Designing a minibinder for an Auritidibacter flavodoxin domain

How can a small helical protein grip a surface that mixes greasy side chains, exposed backbone and charges of both signs? Covering the nonpolar parts displaces water, but any polar group buried along the way needs a new partner. This is the problem posed by a flavodoxin domain-containing protein from Auritidibacter. Nothing here is measured in a lab: structures and outcomes alike come from computation.

Target sequence: MATIVTCDSRHHSTREIADYIVEVLRTTNGSAAVFAELDEVGNNIDNIDALVVLAPIYQGKFSEVASRVILANQAELARKSLFVAAVGIAEQLPQDVSDVLTSYRPRELGYFRGKIDPSVLSGAEKRHVDESEYGDFRDWDAIKRWAQTIGNRGAN

Starting binder, 68 residues: DMRDIMWLKMEMEQVRQRIRRLRRRGGSADDRREIARLERELRSLQPLLMMVERRLMRRQNEESNENE

Here is the predicted structure of the unmutated complex.
Amino acid sequence: MATIVTCDSRHHSTREIADYIVEVLRTTNGSAAVFAELDEVGNNIDNIDALVVLAPIYQGKFSEVASRVILANQAELARKSLFVAAVGIAEQLPQDVSDVLTSYRPRELGYFRGKIDPSVLSGAEKRHVDESEYGDFRDWDAIKRWAQTIGNRGAN
Amino acid sequence: DMRDIMWLKMEMEQVRQRIRRLRRRGGSADDRREIARLERELRSLQPLLMMVERRLMRRQNEESNENE
């Protein structure tokens, strides 16, 4: 099963999650997984069985560039397995973001906490986050379990 | 990028080796179906290898332009 993992990589920490997902897919069920930049997806969508899209939430919205890639390829994705994960600072995926992502009809929707630092916070979020709360909150075991789940579902 | 190219080439060679082993085994219906599946996988992997190779060439060209 050929799988593309792509991400909005403007934050290096999100790219690290994408790279780990590729590694888990390759080692867990022998998926032929490869990373692609967002602008490489359209030219290659017909050659794959599954697309995994990972992107941050910016100012309360899932990455617009990642959303545009999903929407631009909707016709092709209807015949493929789509998996989407958001990376954010909140403990839970915000409901309005969840509603948008669910509308893309992914087979699995994931959510992971990322890094909490000044570069990813809005002004409103900065007023509610103490500097002592900054840090790297990535749960690599949760990411691994999600990648194993989508690898198993993609194989079917 | 170079790691992905190497990985894809190794994966494709492993798929080719499995096809060769199945062909030597004498061609049960199950073996023929598995060969067909593996050949489809190779057809999917080749464009992905080209994608990563093209990306590497773009980055190398960008580095050459910066050195001029």

The binder's first helix sets W7 against target R26 and A32, while its D4 pairs with that arginine. Its second helix lays L48 and M51 over the strands around target V34, and reaches target E40 and E37 with R55 and R59. Each mutant is built on the best design so far, called the reference, and compared with it. All changes are in the binder.

Q: My colleague thinks the L48W, M51Q, R55F mutant binds more poorly than the reference. Is that true?

A: Yes, it is predicted to bind far more poorly. In the reference, L48 rests on target I4, V34 and I48, M51 covers V34 and its neighbours, and R55 pairs with E40. The mutant has no reliable placement, so the cause could be added bulk, added polarity, lost charge or a combination.

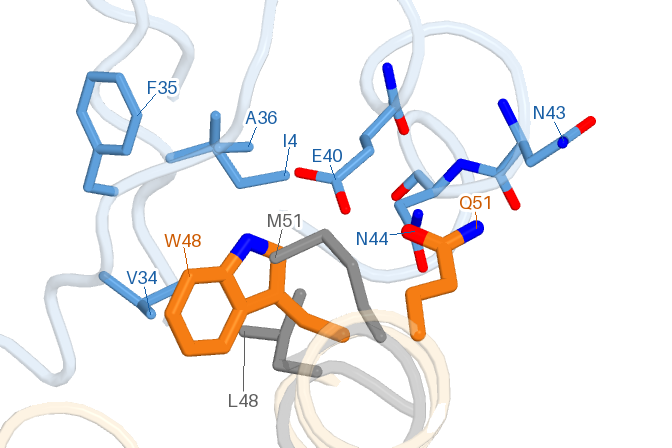
L48W and M51Q, with the mutant overlaid on the earlier pose near target I4, V34 and E40; old side chains are gray, new ones orange and target residues blue. In every panel, a dashed line is a polar contact in that particular model; the text follows the consensus of the predictions, so the two can differ.

Q: Is it correct to say that R55I outperforms the reference?

A: No, it underperforms in the prediction. Isoleucine still touches target E40, but cannot form arginine's salt bridge to it or its hydrogen bond to the F35 backbone. Binder L48 also shifts off target I4 and I48. A short, branched side chain seems a poor fit here.

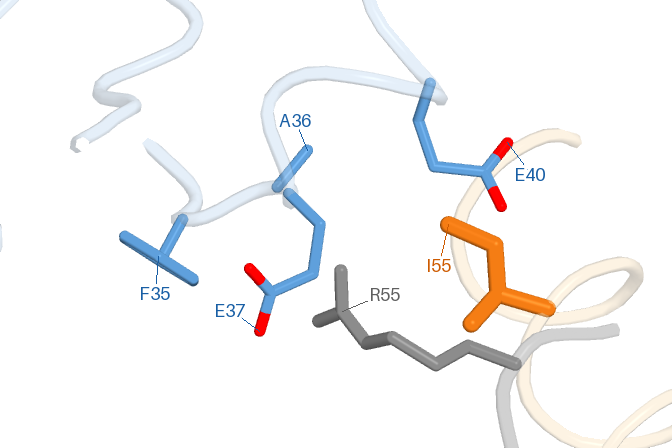
R55I beside target F35, A36 and E40.

Q: Would L8I make the binder better?

A: Probably, yes: predicted binding improves. On the first helix, leucine only grazes target V34, whereas isoleucine settles against it. The different branching presumably gives a closer nonpolar fit. L8I enters the reference.

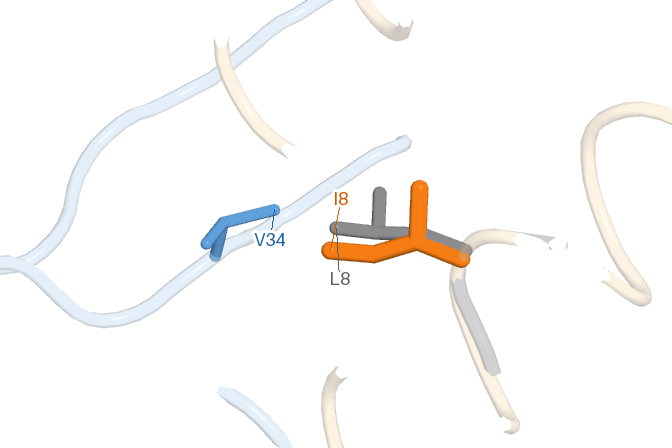
L8I beside target V34.

Q: Can you tell me whether W7Y, E41P and R58M together damage the interface?

A: Yes, predicted binding suffers badly. Y7 stays on target R26 and hydrogen-bonds to the S31 backbone, but leaves A32. M58 gives up a salt bridge to target E40, and P41 loses glutamate's faint contacts. Proline may also disturb the second helix, though the three effects cannot be separated.

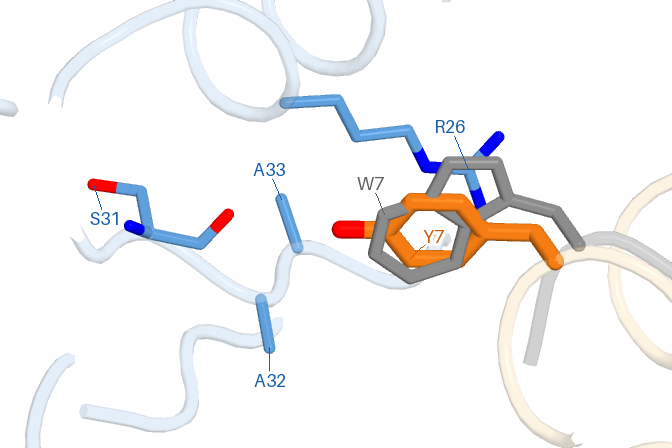
W7Y near target R26, S31 and A32.

Q: Should I expect S44N to boost binding?

A: No, expect a decline. Serine on the second helix hydrogen-bonds to the backbone of target N47, while asparagine merely leans on that loop residue. Losing the bond is a plausible cause.

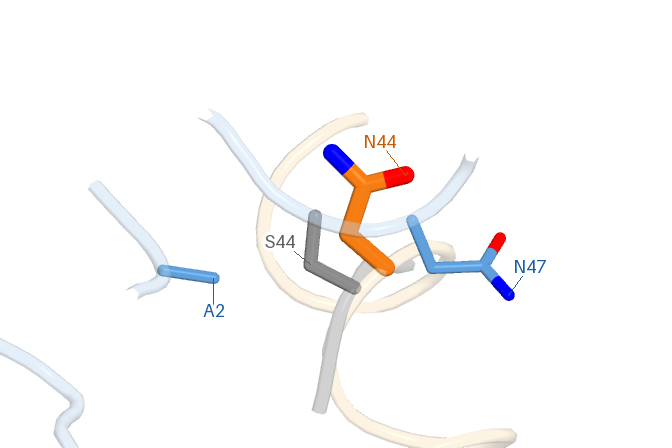
S44N near target A2 and N47.

Q: With W7Y, P47G and E66I, which way does binding move?

A: Upward, according to the prediction. Y7 keeps tryptophan's contacts with target R26 and A32 and adds a hydrogen bond to the A33 backbone. G47 makes less contact with target N47 than proline did, binder S44 switches its hydrogen bond to target D49, and position 66 stays clear of the target. The tyrosine bond or removing a proline from the helix may help, but neither is tested alone. All three changes are carried forward.

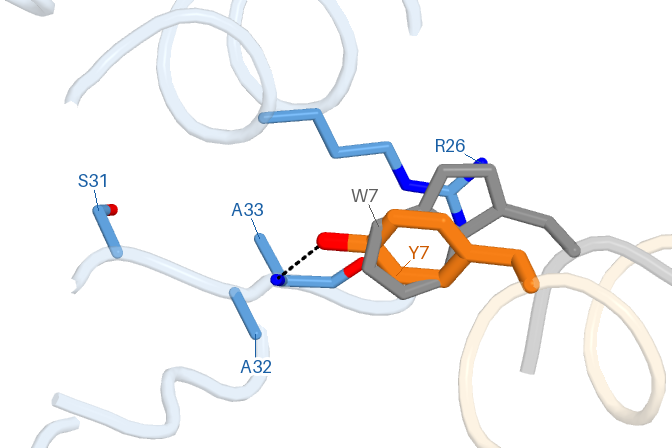
W7Y near target R26, A32 and A33.

Q: Is my colleague right that the E41Q, L48A, R55Q mutant binds more poorly than the reference?

A: Yes, the predicted loss is large, and no convincing complex emerges. Alanine is probably too small to replace L48 against target A2, A32, V34 and I48, and glutamine lacks R55's charge for pairing with E40. E41 has only marginal contacts to lose. No one change can be singled out.

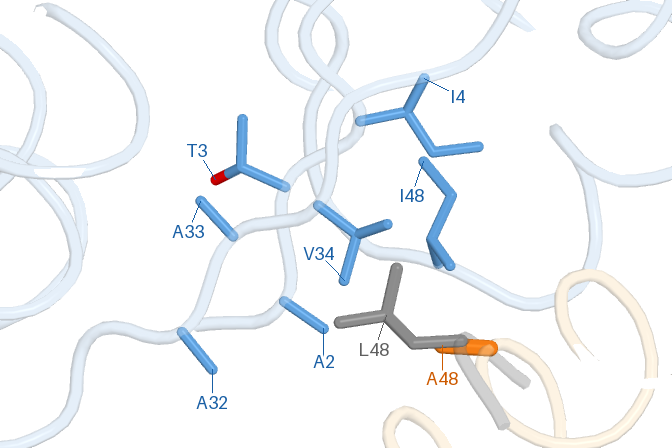
L48A, with the mutant overlaid on the earlier pose near target A2, A32, V34 and I48.

Q: Does E41K outperform the reference?

A: No, it is predicted to do worse. Both side chains only skim the target around M1. Elsewhere, binder Y7 leaves target A32, and S44 returns from target D49 to the N47 backbone. These mixed shifts do not clearly explain the decline.

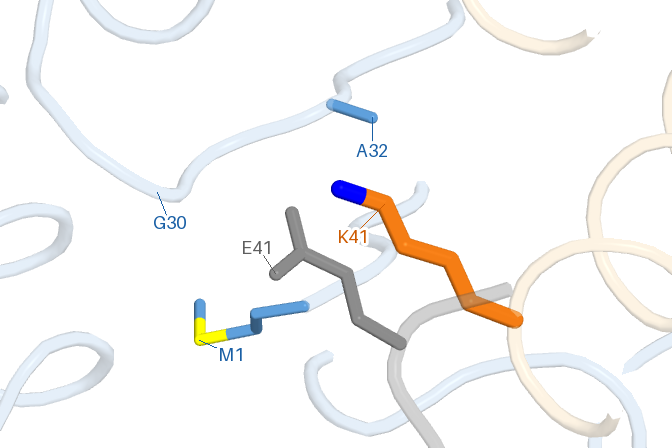
E41K near target M1, G30 and A32.

Q: Would Y7Q, L45M and R55H improve the binder?

A: Probably not; predicted binding is far worse. Q7 hydrogen-bonds to target R26 but gives up tyrosine's hold on A32 and A33. H55 hydrogen-bonds to target E40, without arginine's salt bridge or its bond to F35. M45 gains packing on target M1 and A32, which apparently cannot compensate.

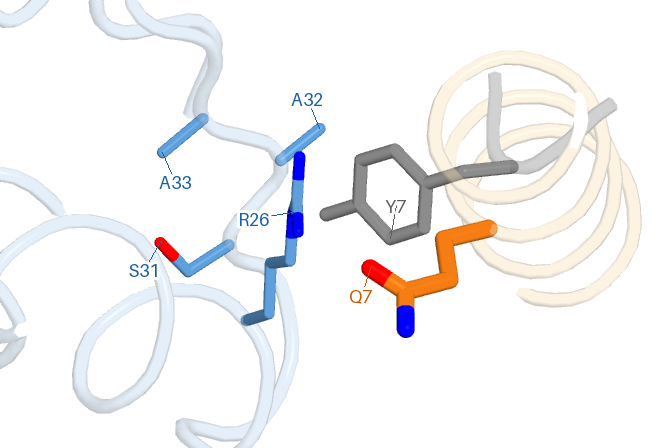
Y7Q near target R26, A32 and A33.

Q: Do D4S, E41Y and R58H together harm the interface?

A: Yes, binding is expected to suffer severely. Y41 lies against target M1 and A32, which glutamate did not cover. However, S4 reduces the salt bridge with target R26 to a hydrogen bond, and H58 loses the one with E40. The missing charge pairs may outweigh the added packing.

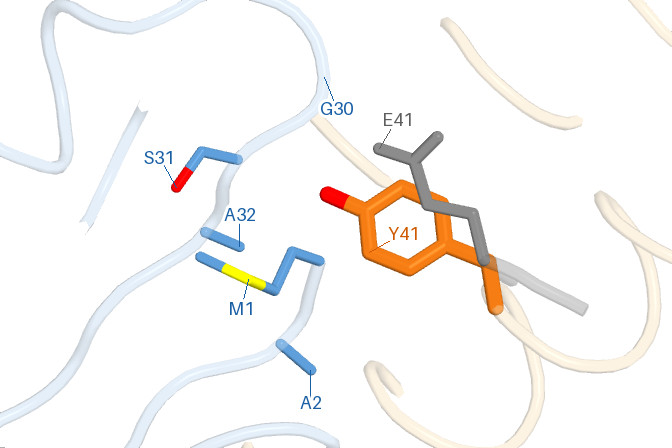
E41Y near target M1, A2 and A32.

Q: Should I expect a boost from E11Y?

A: No, expect a steep decline. E11, on the first helix, has no lasting target contact. Tyrosine lies along target G30, S31 and A32 and hydrogen-bonds to the M1 and G30 backbone. Meanwhile binder Y7 moves its bond from target A33 to S31, and binder M51 leaves V34. The new ring seems to gain contacts by unsettling existing ones.

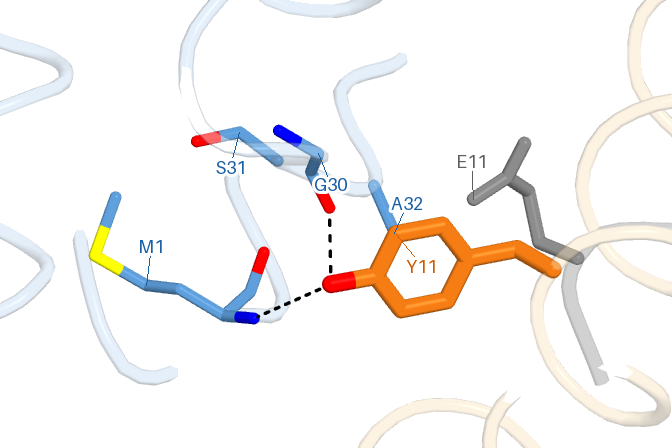
E11Y beside target M1, G30, S31 and A32.

Q: In which direction do Y7P, M51L and V52Y move binding?

A: Sharply downward in the prediction, with no dependable pose. Proline removes the ring that meets target R26 and A32 and may distort the first helix. Leucine replaces the flexible methionine over target I4, V34, A36 and N44, and tyrosine adds bulk where V52 just brushes V34. Any of these could contribute.

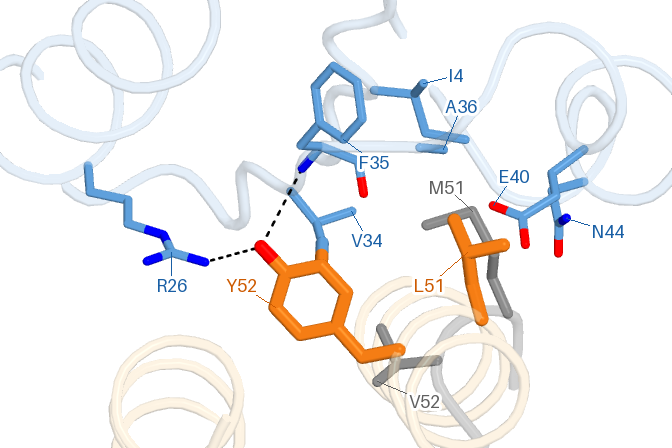
M51L and V52Y, overlaid near target I4, V34, A36 and E40.

Q: My colleague suspects that the I8L, E41F, S44N mutant binds more poorly than the reference. Do you agree?

A: No, it is predicted to bind more strongly. F41 covers target M1, A2 and A32, a nonpolar patch that glutamate hardly reached. Binder N44 trades serine's bond to target D49 for packing on A2 and N47, and the restored L8 now rests on target V34. Phenylalanine is a tempting explanation, since S44N alone hurt earlier, but it is not isolated. All three changes enter the reference.

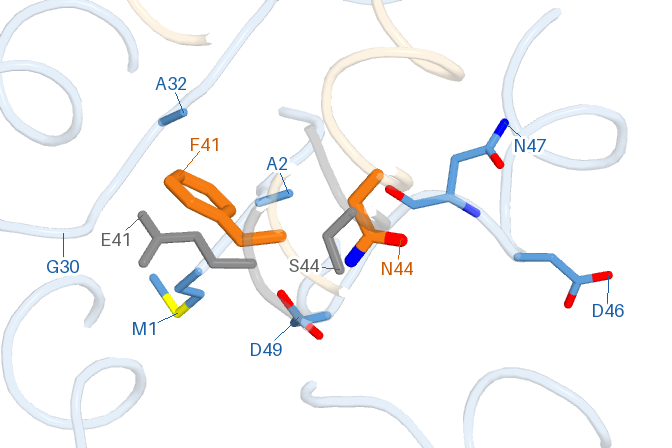
S44N and E41F near target M1, A2, A32 and N47.

Q: Is it correct that D31N outperforms the reference?

A: No, predicted performance is on par. Neither side chain at this second-helix position engages the target, so the charge probably matters little. The reference stands.

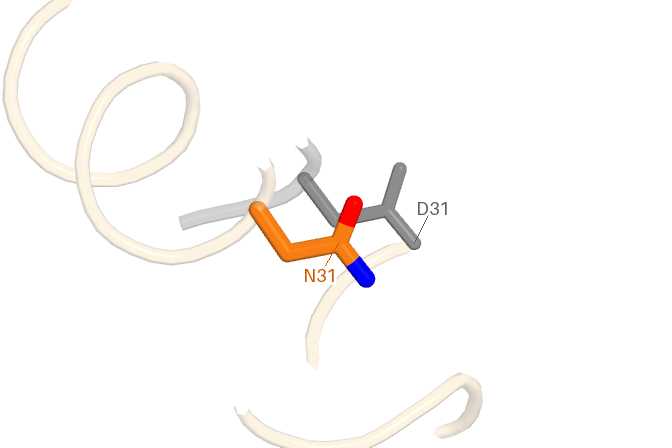
D31N, with no target residue close enough to draw.

Q: Would R21E, D31N and N61R make the binder better?

A: Probably not; predicted binding looks unchanged. These changes rearrange charges on both helices, but none of the positions holds a target contact before or after. They are not kept.

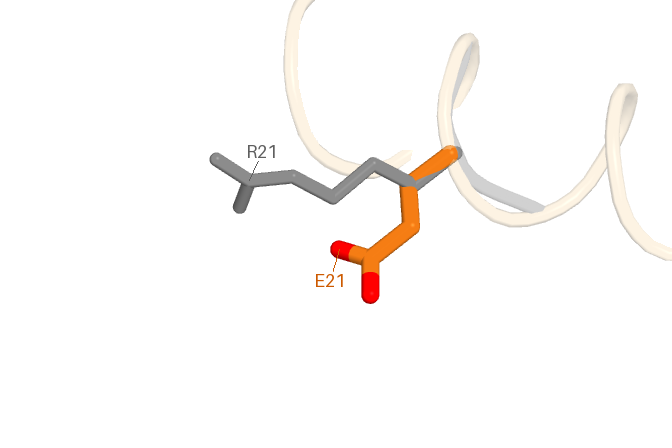
R21E, with no target residue near enough to show.

Q: Can you tell me whether R55M damages the interface?

A: No, predicted binding holds about level. Methionine loses the salt bridge to target E40 and the bond to F35, but lies against A36 and E40. Its long, flexible chain may compensate in a way isoleucine could not, though that mutant had a different reference. Arginine stays.

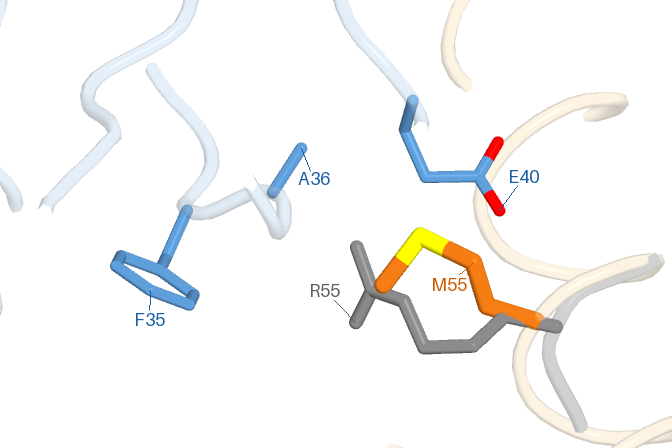
R55M beside target F35, A36 and E40.

Q: Should I expect R3E, A29R and M50Q to boost binding?

A: No, expect about the same. Position 3 on the first helix and positions 29 and 50 on the second have no steady target contact in either form, which likely explains the indifference. The reference is retained.

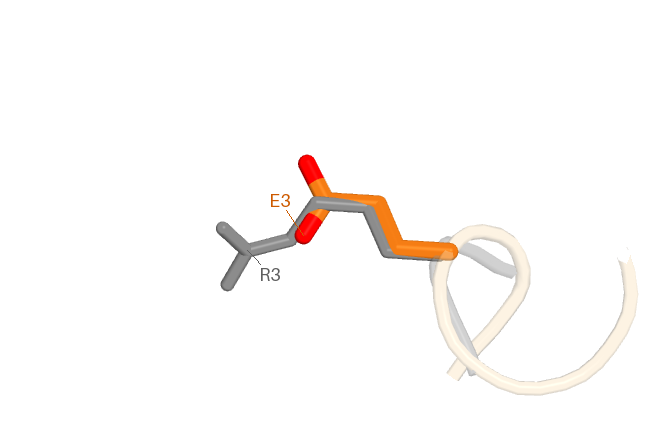
R3E, with no target residue within drawing range.

The best design overall is the I8L, E41F, S44N mutant. It differs from the start by W7Y, E41F, S44N, P47G and E66I, has a confidently modelled interface, and is predicted to bind far better.

Final binder: DMRDIMYLKMEMEQVRQRIRRLRRRGGSADDRREIARLERFLRNLQGLLMMVERRLMRRQNEESNINE

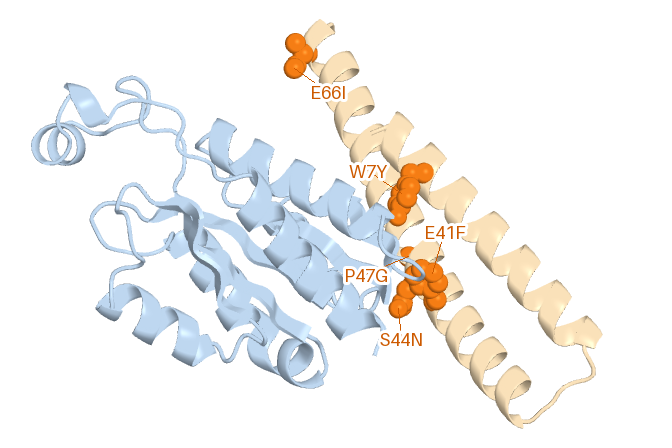
The final complex, with the target pale blue, the binder pale orange and side chains that differ from the start as orange spheres.

What does this target want? The predictions favor nonpolar cover for its strands: binder L48 and M51 over target I4 and its surroundings, isoleucine or leucine at binder position 8 against V34, and phenylalanine at 41 over M1, A2 and A32. They favor an aromatic ring at 7, where tyrosine can also bond to the target backbone. Around this core, binder D4 pairs with target R26, R55 and R58 with E40, and R59 with E37. Position 55 appears to need a long side chain, either arginine or methionine. Several of these preferences rest on combined changes, and asparagine at 44 is favored only in company.

The predictions argue against tyrosine at binder position 11, lysine at 41 and isoleucine at 55. Less directly, they caution against resizing L48, putting proline at 7 or 41, and removing salt bridges without replacing their contact. The changes tried away from the interface make little predicted difference when made on their own.